The target is large ribosomal subunit protein bL21 from Rhodopirellula baltica: MYAIFVDGGRQYRVEPGMELDVDYRDIAAGENLKFETVLAVGAEDGLKLGAPTLDGVSVSASVLGMSQDKKIYIQKFRRRKHSKKRTGHRQKNTRIRIEEIAGV

The starting binder is an antibody Fv: VH: QVQLVQSGAEVKKPGSSVKVSCKASGGSFSKHFISWVRQAPGQGLEYLGYIFLILSFTNYNEKFKGRVTITADKSTSTAYMELSSLRSEDTAVYYCARDIDGLNTGEDPRDVWGQGTMVTVSS VL: DVVMTQSPLSLPVTLGQPASISCRSSQSLLSNAGNNYLNWFQQRPGQSPRRLIYKASNRDSGVPDRFSGSGSGTDFTLKISRVEAEDVGVYYCMQDNFKSITFGQGTKLEIK

In silico complex, binder last:
């Protein structure tokens, strides 16, 4: 069984037990999240599609903590030094584990 | 039986783009995940991304972010993968495949692969 | 990304003998529901890949029972109880537990 849900304008395909990064929020590890904007559920008896969402269906998750993406480098050129410089940047995310697809 | 038939081989110059097509027949197309996987000569398999057509939901391998675009045309049961800013390292066979990760869809969730499309990037 | 490491990369086997291919994941593929999100693929010479095993140990329909998968967490094994000539090809493990799918490097099985 899988679900497709929306959070922060992004869509995610998940199954129970999967881990993934979602948009950062200030929430402690061990706390729970519930995603109620569910577009589809794929089960053994078939695909269930929302119009546009599935009423009464939710995806629950536990928070594992904060995570960061790969460093992003910004190149700069200096006329006198003829060298490359890079400034690192990392995007914050919230790491979650999918616990249950409920209401199906 | 569902079959995936891909467009023919292409020869491209560095810096150009390629768009490979994947036409499905004989089964459900829009309610399945269509994935793109490539294989450089003598090398292993590398995932590029997928599309779930009915929701226009896409997922991309971060390695190719900004260079790969996966689309589909429901009216022709055809998926497309476009790779831009081609380099010699992009020389590979490009496969489309249905349901390679084993998700349950209620019908037979067997993986189905296209025949592959050779893309050669050379000066 | 999750790194999938196969061993050996080349596996010459005498016809009729067993074969064993190992796959190690840099992160656990075991879910809280007890599923291991690891798949095995076979690519015969000149052909497209096909899946043999899903969720570590489940054979797909049409796959001979001489193929079996085992393991949990980070360590997985594909076994062929008696190698046949048609088993020549490259075998890949693949994880689908995270947002990006990754394959192992492949193990080339040959009859010696």

HC and LC mark the binder's heavy and light chain residues, numbered sequentially along each chain. Every structure and binding outcome described here is computed, not measured.

The site lies mostly on the target's strands. Target I4, L47 and L49 form a hydrophobic patch that meets HC F52, I54 and L55 of CDR-H2. Nearby, target R13 forms a salt bridge with HC D101 and is flanked by HC F33, Y50 and F57. The light chain covers the stretch from target E15 to E19 and reaches target R95, R97 and E99.

## Round 1: HC F52L/D101L

HC F52 rests against target I4 and L47, while HC D101 in CDR-H3 pairs with target R13. What happens when both become leucine?

The pair is predicted to diminish binding and is dropped. The variant cannot be placed reliably on the target, so its contacts are unknown. Losing either the ring or the negative charge could be responsible.

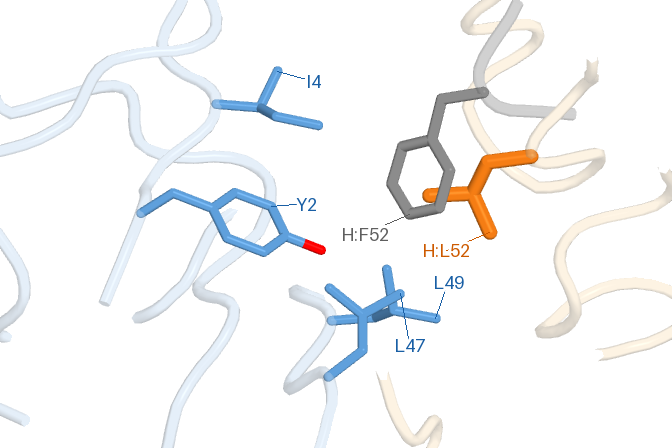
HC F52L is shown with the old side chain in gray, the new one in orange, and target Y2, I4, L47 and L49 in blue. Here and below, any dashes link polar atoms that lie close in one sampled model; some don't hold up in repeat predictions, and the text doesn't count them.

## Round 2: HC D101V and LC N32K

LC N32 in CDR-L1 touches target R97 and hydrogen bonds to target E99. What if it becomes lysine while valine replaces HC D101, the partner of target R13?

Together the edits are predicted to diminish binding, and neither is kept. No dependable pose emerges. Lysine could in principle pair with target E99, but valine cannot form the salt bridge, and the two effects are not separable here.

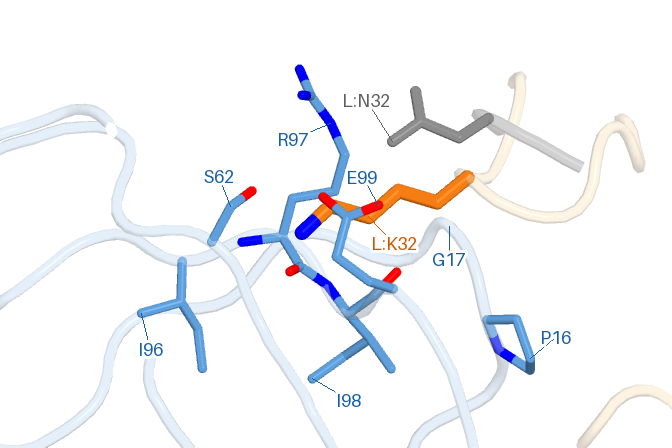
LC N32K is laid onto the earlier design's pose, near target P16, G17, R97 and E99.

## Round 3: HC L103P

HC L103 in CDR-H3 lies against target Y2, R13 and E15. How does proline fare in its place?

It is predicted to diminish binding, so the starting design remains the best design so far. The binder's placement is uncertain. Proline has a shorter reach and restricts the backbone, which may disturb the loop's fit.

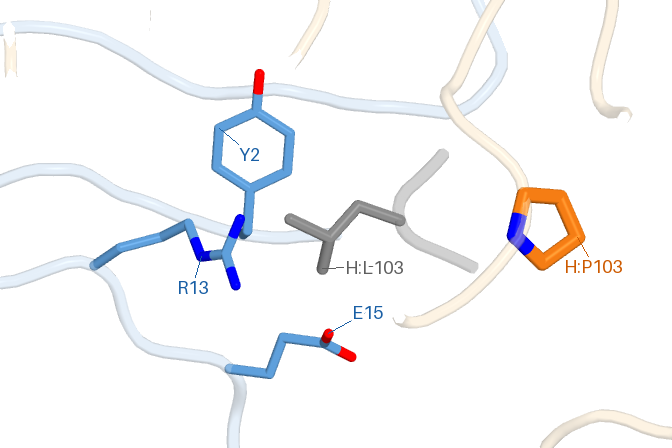
HC L103P is laid onto the earlier design's pose, beside target Y2, R13 and E15.

## Round 4: HC F57V

The ring of HC F57 in CDR-H2 spans target Q11, Y12 and R13. What does the smaller valine do?

Predicted binding stays about level, and phenylalanine is retained. Valine touches target I4 and Q11, while HC L55 loses its contact with target I4. One set of packing contacts appears to stand in for another.

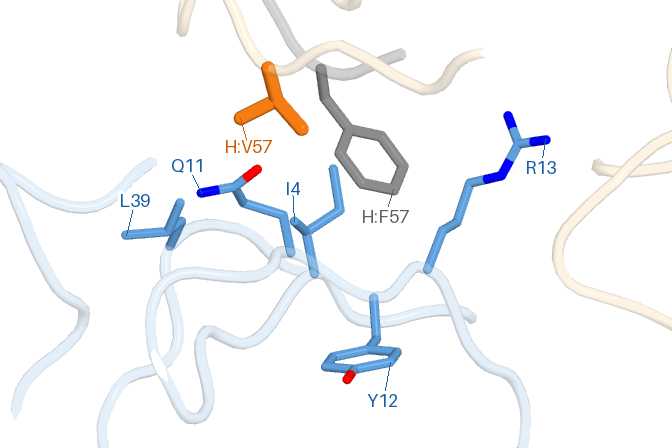
HC F57V is shown with target I4, Q11, Y12, R13 and L39.

## Round 5: HC D101Y

What follows when the only edit is tyrosine in place of HC D101, the aspartate paired with target R13?

This edit is predicted to diminish binding and is set aside. There is no trustworthy pose to inspect. An aromatic ring can stack on arginine, but here a bulky neutral group is probably a poor substitute for a compact negative one.

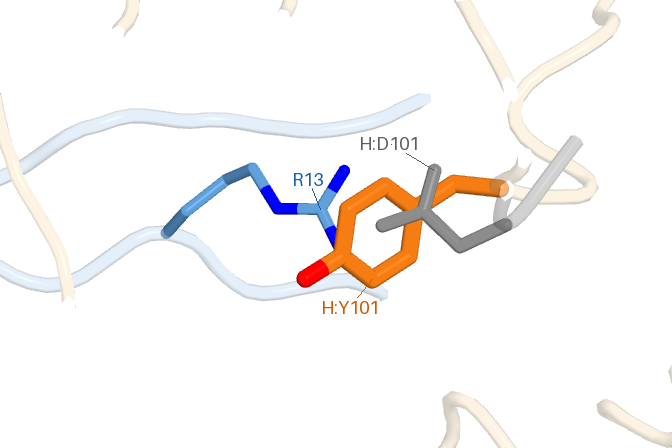
HC D101Y is shown with target R13.

## Round 6: HC L103H and LC N32M

HC L103 contacts target Y2, R13 and E15, and LC N32 contacts target R97 and E99. How does the design respond to histidine at the first position and methionine at the second?

The combination is predicted to boost binding and becomes the best design so far. Histidine keeps the contact with target Y2 and hydrogen bonds to target E15, while methionine settles against target P16 and G17.

Elsewhere, HC L55 gains a backbone hydrogen bond to target Q11, and HC K31 moves from target L47 to L49. Packing is lost between HC Y50 and target R13, and between LC S31 and target G17. A polar partner for the glutamate and a flexible nonpolar chain beside the proline may both help, but neither edit can be credited alone.

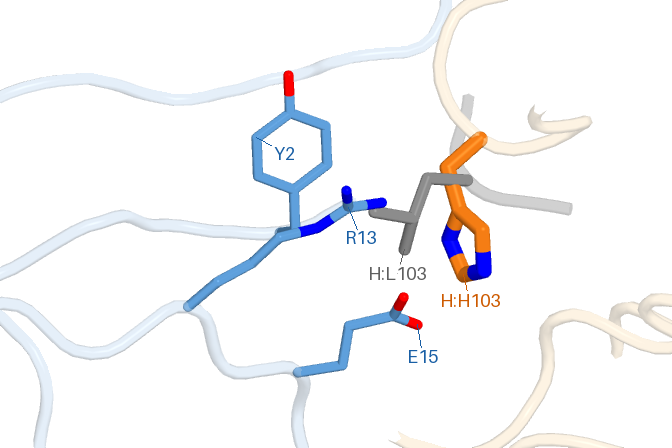
HC L103H is shown with target Y2, R13 and E15.

## Round 7: HC L53P

HC L53 sits in CDR-H2 and makes no lasting contact with the target. Does a proline here matter?

It is predicted to boost binding and is carried forward. Proline makes no lasting contact either, so contacts do not explain the gain. It may steady the loop that presents HC F52, I54 and L55 to the hydrophobic patch.

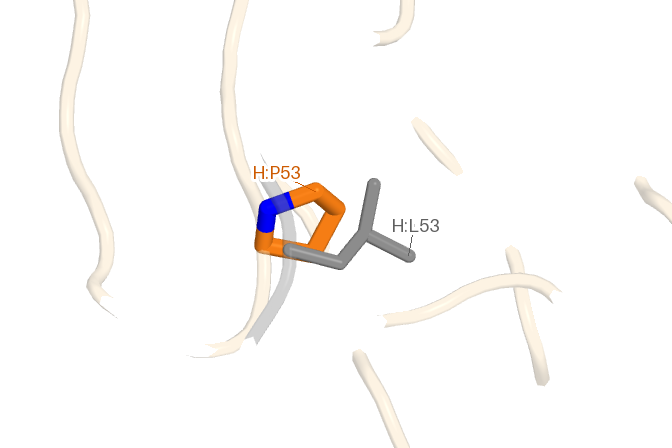
HC L53P is shown, with no target residue close enough to draw.

## Round 8: HC H103Y

In the best design so far, HC H103 hydrogen bonds to target E15. What comes of exchanging it for tyrosine?

The exchange is predicted to diminish binding, so histidine stays. Tyrosine leans on target Y2 and E15 without making that hydrogen bond. The smaller polar ring seems to suit this spot better.

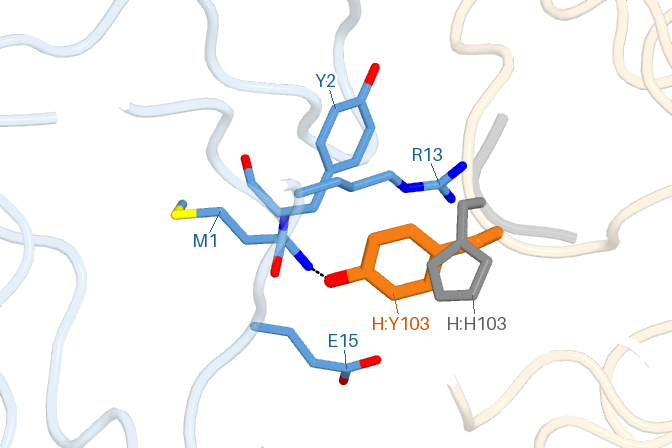
HC H103Y is shown with target M1, Y2, R13 and E15.

## Round 9: HC D101Q

HC D101 still forms its salt bridge with target R13. How does glutamine, polar but uncharged, compare?

Glutamine is predicted to diminish binding sharply and is not kept. It only grazes target R13. Taken with the tyrosine result, this suggests that the position needs negative charge, and that the ability to hydrogen bond is not enough.

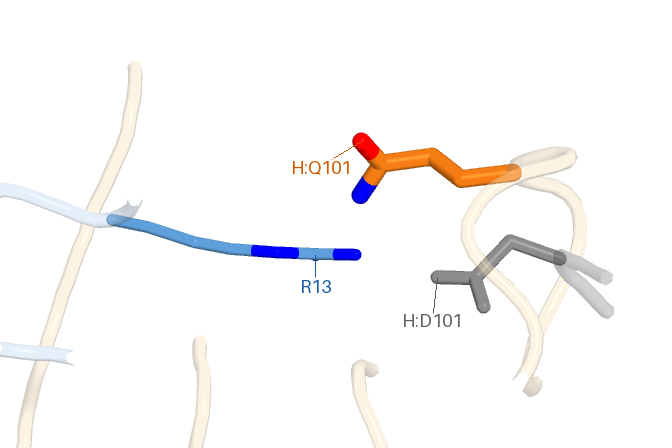
HC D101Q is shown with target R13.

## Round 10: HC Y50L

HC Y50 in CDR-H2 also engages target R13, through a hydrogen bond. What is the effect of leucine here?

The edit is predicted to boost binding and joins the best design so far. Leucine hardly reaches target R13, and HC H103 loses its hydrogen bond to target E15. However, LC F98 in CDR-L3 now nestles against target Y2, R13 and E15. Removing the tyrosine may make room for this packing, which apparently outweighs the lost hydrogen bonds.

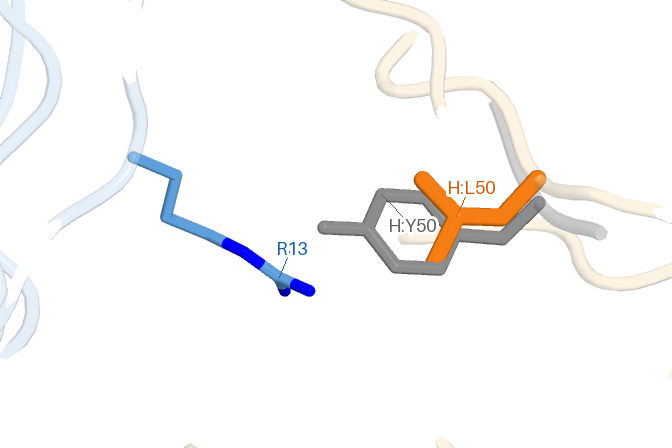
HC Y50L is shown with target R13.

## Round 11: HC T105P

HC T105 in CDR-H3 has no persistent contact with the target. What does proline bring to this position?

Binding is predicted to be essentially unchanged, and threonine stays. Proline meets target A43 and E44, but HC F33 loses its contact with target Y2. The gain and the loss may cancel.

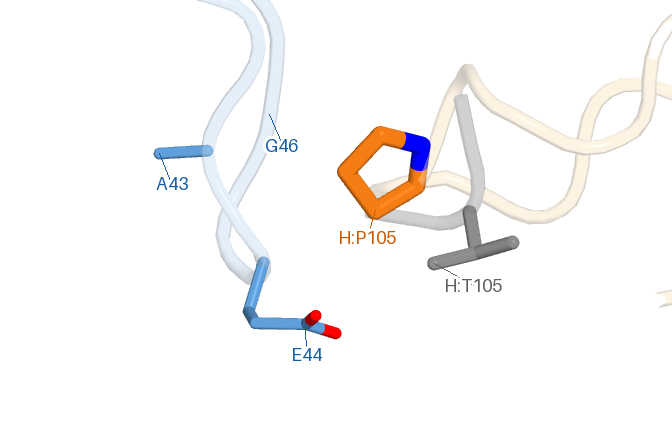
HC T105P is shown with target A43, E44 and G46.

## Round 12: HC S56T

HC S56 in CDR-H2 just brushes target Q11. Does the extra methyl group of threonine make a difference?

Predicted binding holds about steady, so serine is retained. Threonine is just as marginal a partner for target Q11, and its methyl group probably finds little to cover.

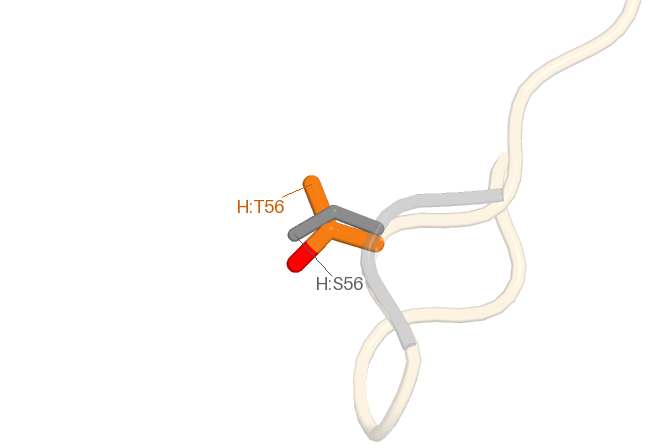
HC S56T is shown, with no target residue near enough to draw.

## Round 13: HC F52Y

HC F52 sits on target I4 and L47. What happens when tyrosine adds a hydroxyl to its ring?

That addition is predicted to diminish binding greatly, and phenylalanine stays. The binder shifts on the target: tyrosine keeps target I4 but loses L47, and HC K31 comes away from target L49. The hydrophobic patch likely offers the hydroxyl neither room nor a polar partner.

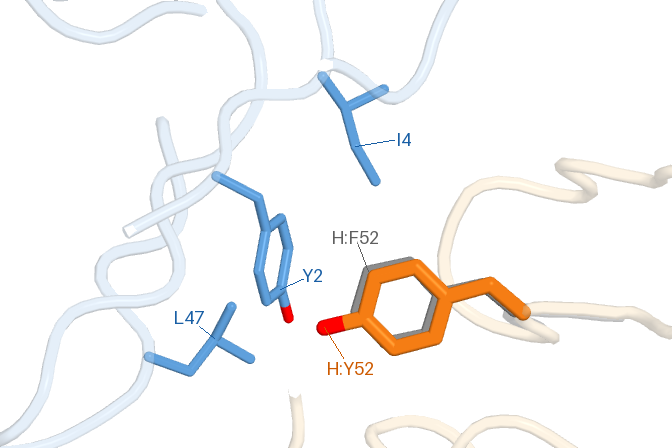
HC F52Y is shown with target Y2, I4 and L47.

## Round 14: HC D101Q and LC M32R

HC D101 pairs with target R13, and LC M32 lies over target P16 and G17. How do glutamine and arginine, respectively, perform together?

They are predicted to diminish binding severely, and both are discarded. No reliable pose is found. HC D101Q alone carries a large penalty in round 9, so the missing salt bridge could account for this result, leaving the role of the new arginine unclear.

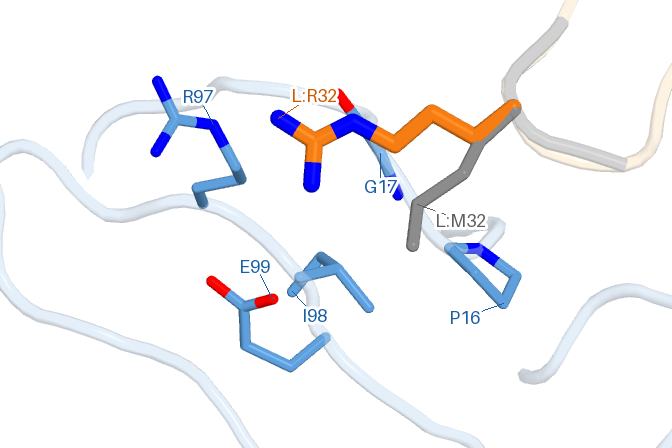
LC M32R is laid onto the earlier design's pose, near target P16, G17, R97, I98 and E99.

## Round 15: HC L50V

HC L50 makes only glancing contact with target R13. What if it is shortened to valine?

Valine is predicted to diminish binding, so leucine is kept. The new side chain has no sustained contact with the target. With leucine ahead of both tyrosine and valine, an intermediate size may best support the neighbouring side chains, though the direct contacts say little.

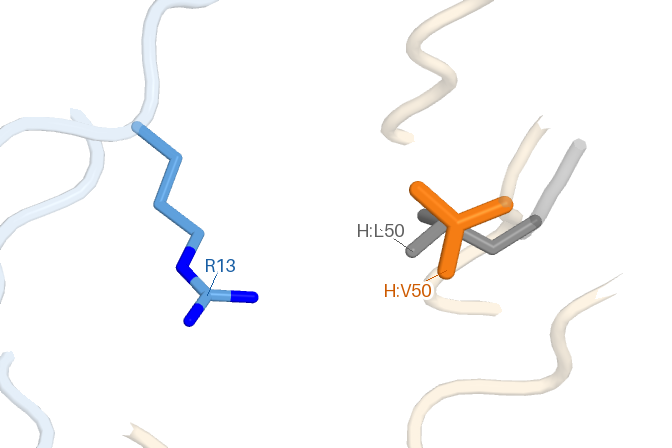
HC L50V is shown with target R13.

## The resulting design

The best design overall carries HC Y50L/L53P/L103H and LC N32M: VH: QVQLVQSGAEVKKPGSSVKVSCKASGGSFSKHFISWVRQAPGQGLEYLGLIFPILSFTNYNEKFKGRVTITADKSTSTAYMELSSLRSEDTAVYYCARDIDGHNTGEDPRDVWGQGTMVTVSS VL: DVVMTQSPLSLPVTLGQPASISCRSSQSLLSMAGNNYLNWFQQRPGQSPRRLIYKASNRDSGVPDRFSGSGSGTDFTLKISRVEAEDVGVYYCMQDNFKSITFGQGTKLEIK

Together these edits are predicted to boost binding greatly over the start, and the interface is modelled with confidence.

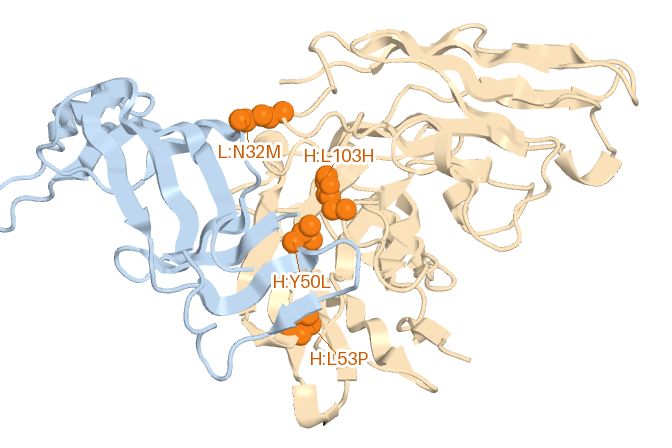
The whole final complex is shown with the target in pale blue, the binder in pale orange, and side chains that differ from the start as orange spheres.

## What this target wants

The predictions favor two anchors: aspartate at HC 101 to pair with target R13, and phenylalanine at HC 52 to cover target I4 and L47. HC I54 and L55 extend the hydrophobic contact, while the rings of HC F33, HC F57 and LC F98 gather around target R13, although valine is tolerated at HC 57. In the final model, LC Y37 hydrogen bonds to target E15 and LC K55 forms a salt bridge with target E44.

Around this core, they favor a medium-sized nonpolar leucine at HC 50, proline at HC 53, and histidine at HC 103 together with methionine at LC 32. They disfavor neutral replacements at HC 101, a hydroxyl on the HC 52 ring, proline or tyrosine at HC 103, and trimming HC 50 to valine.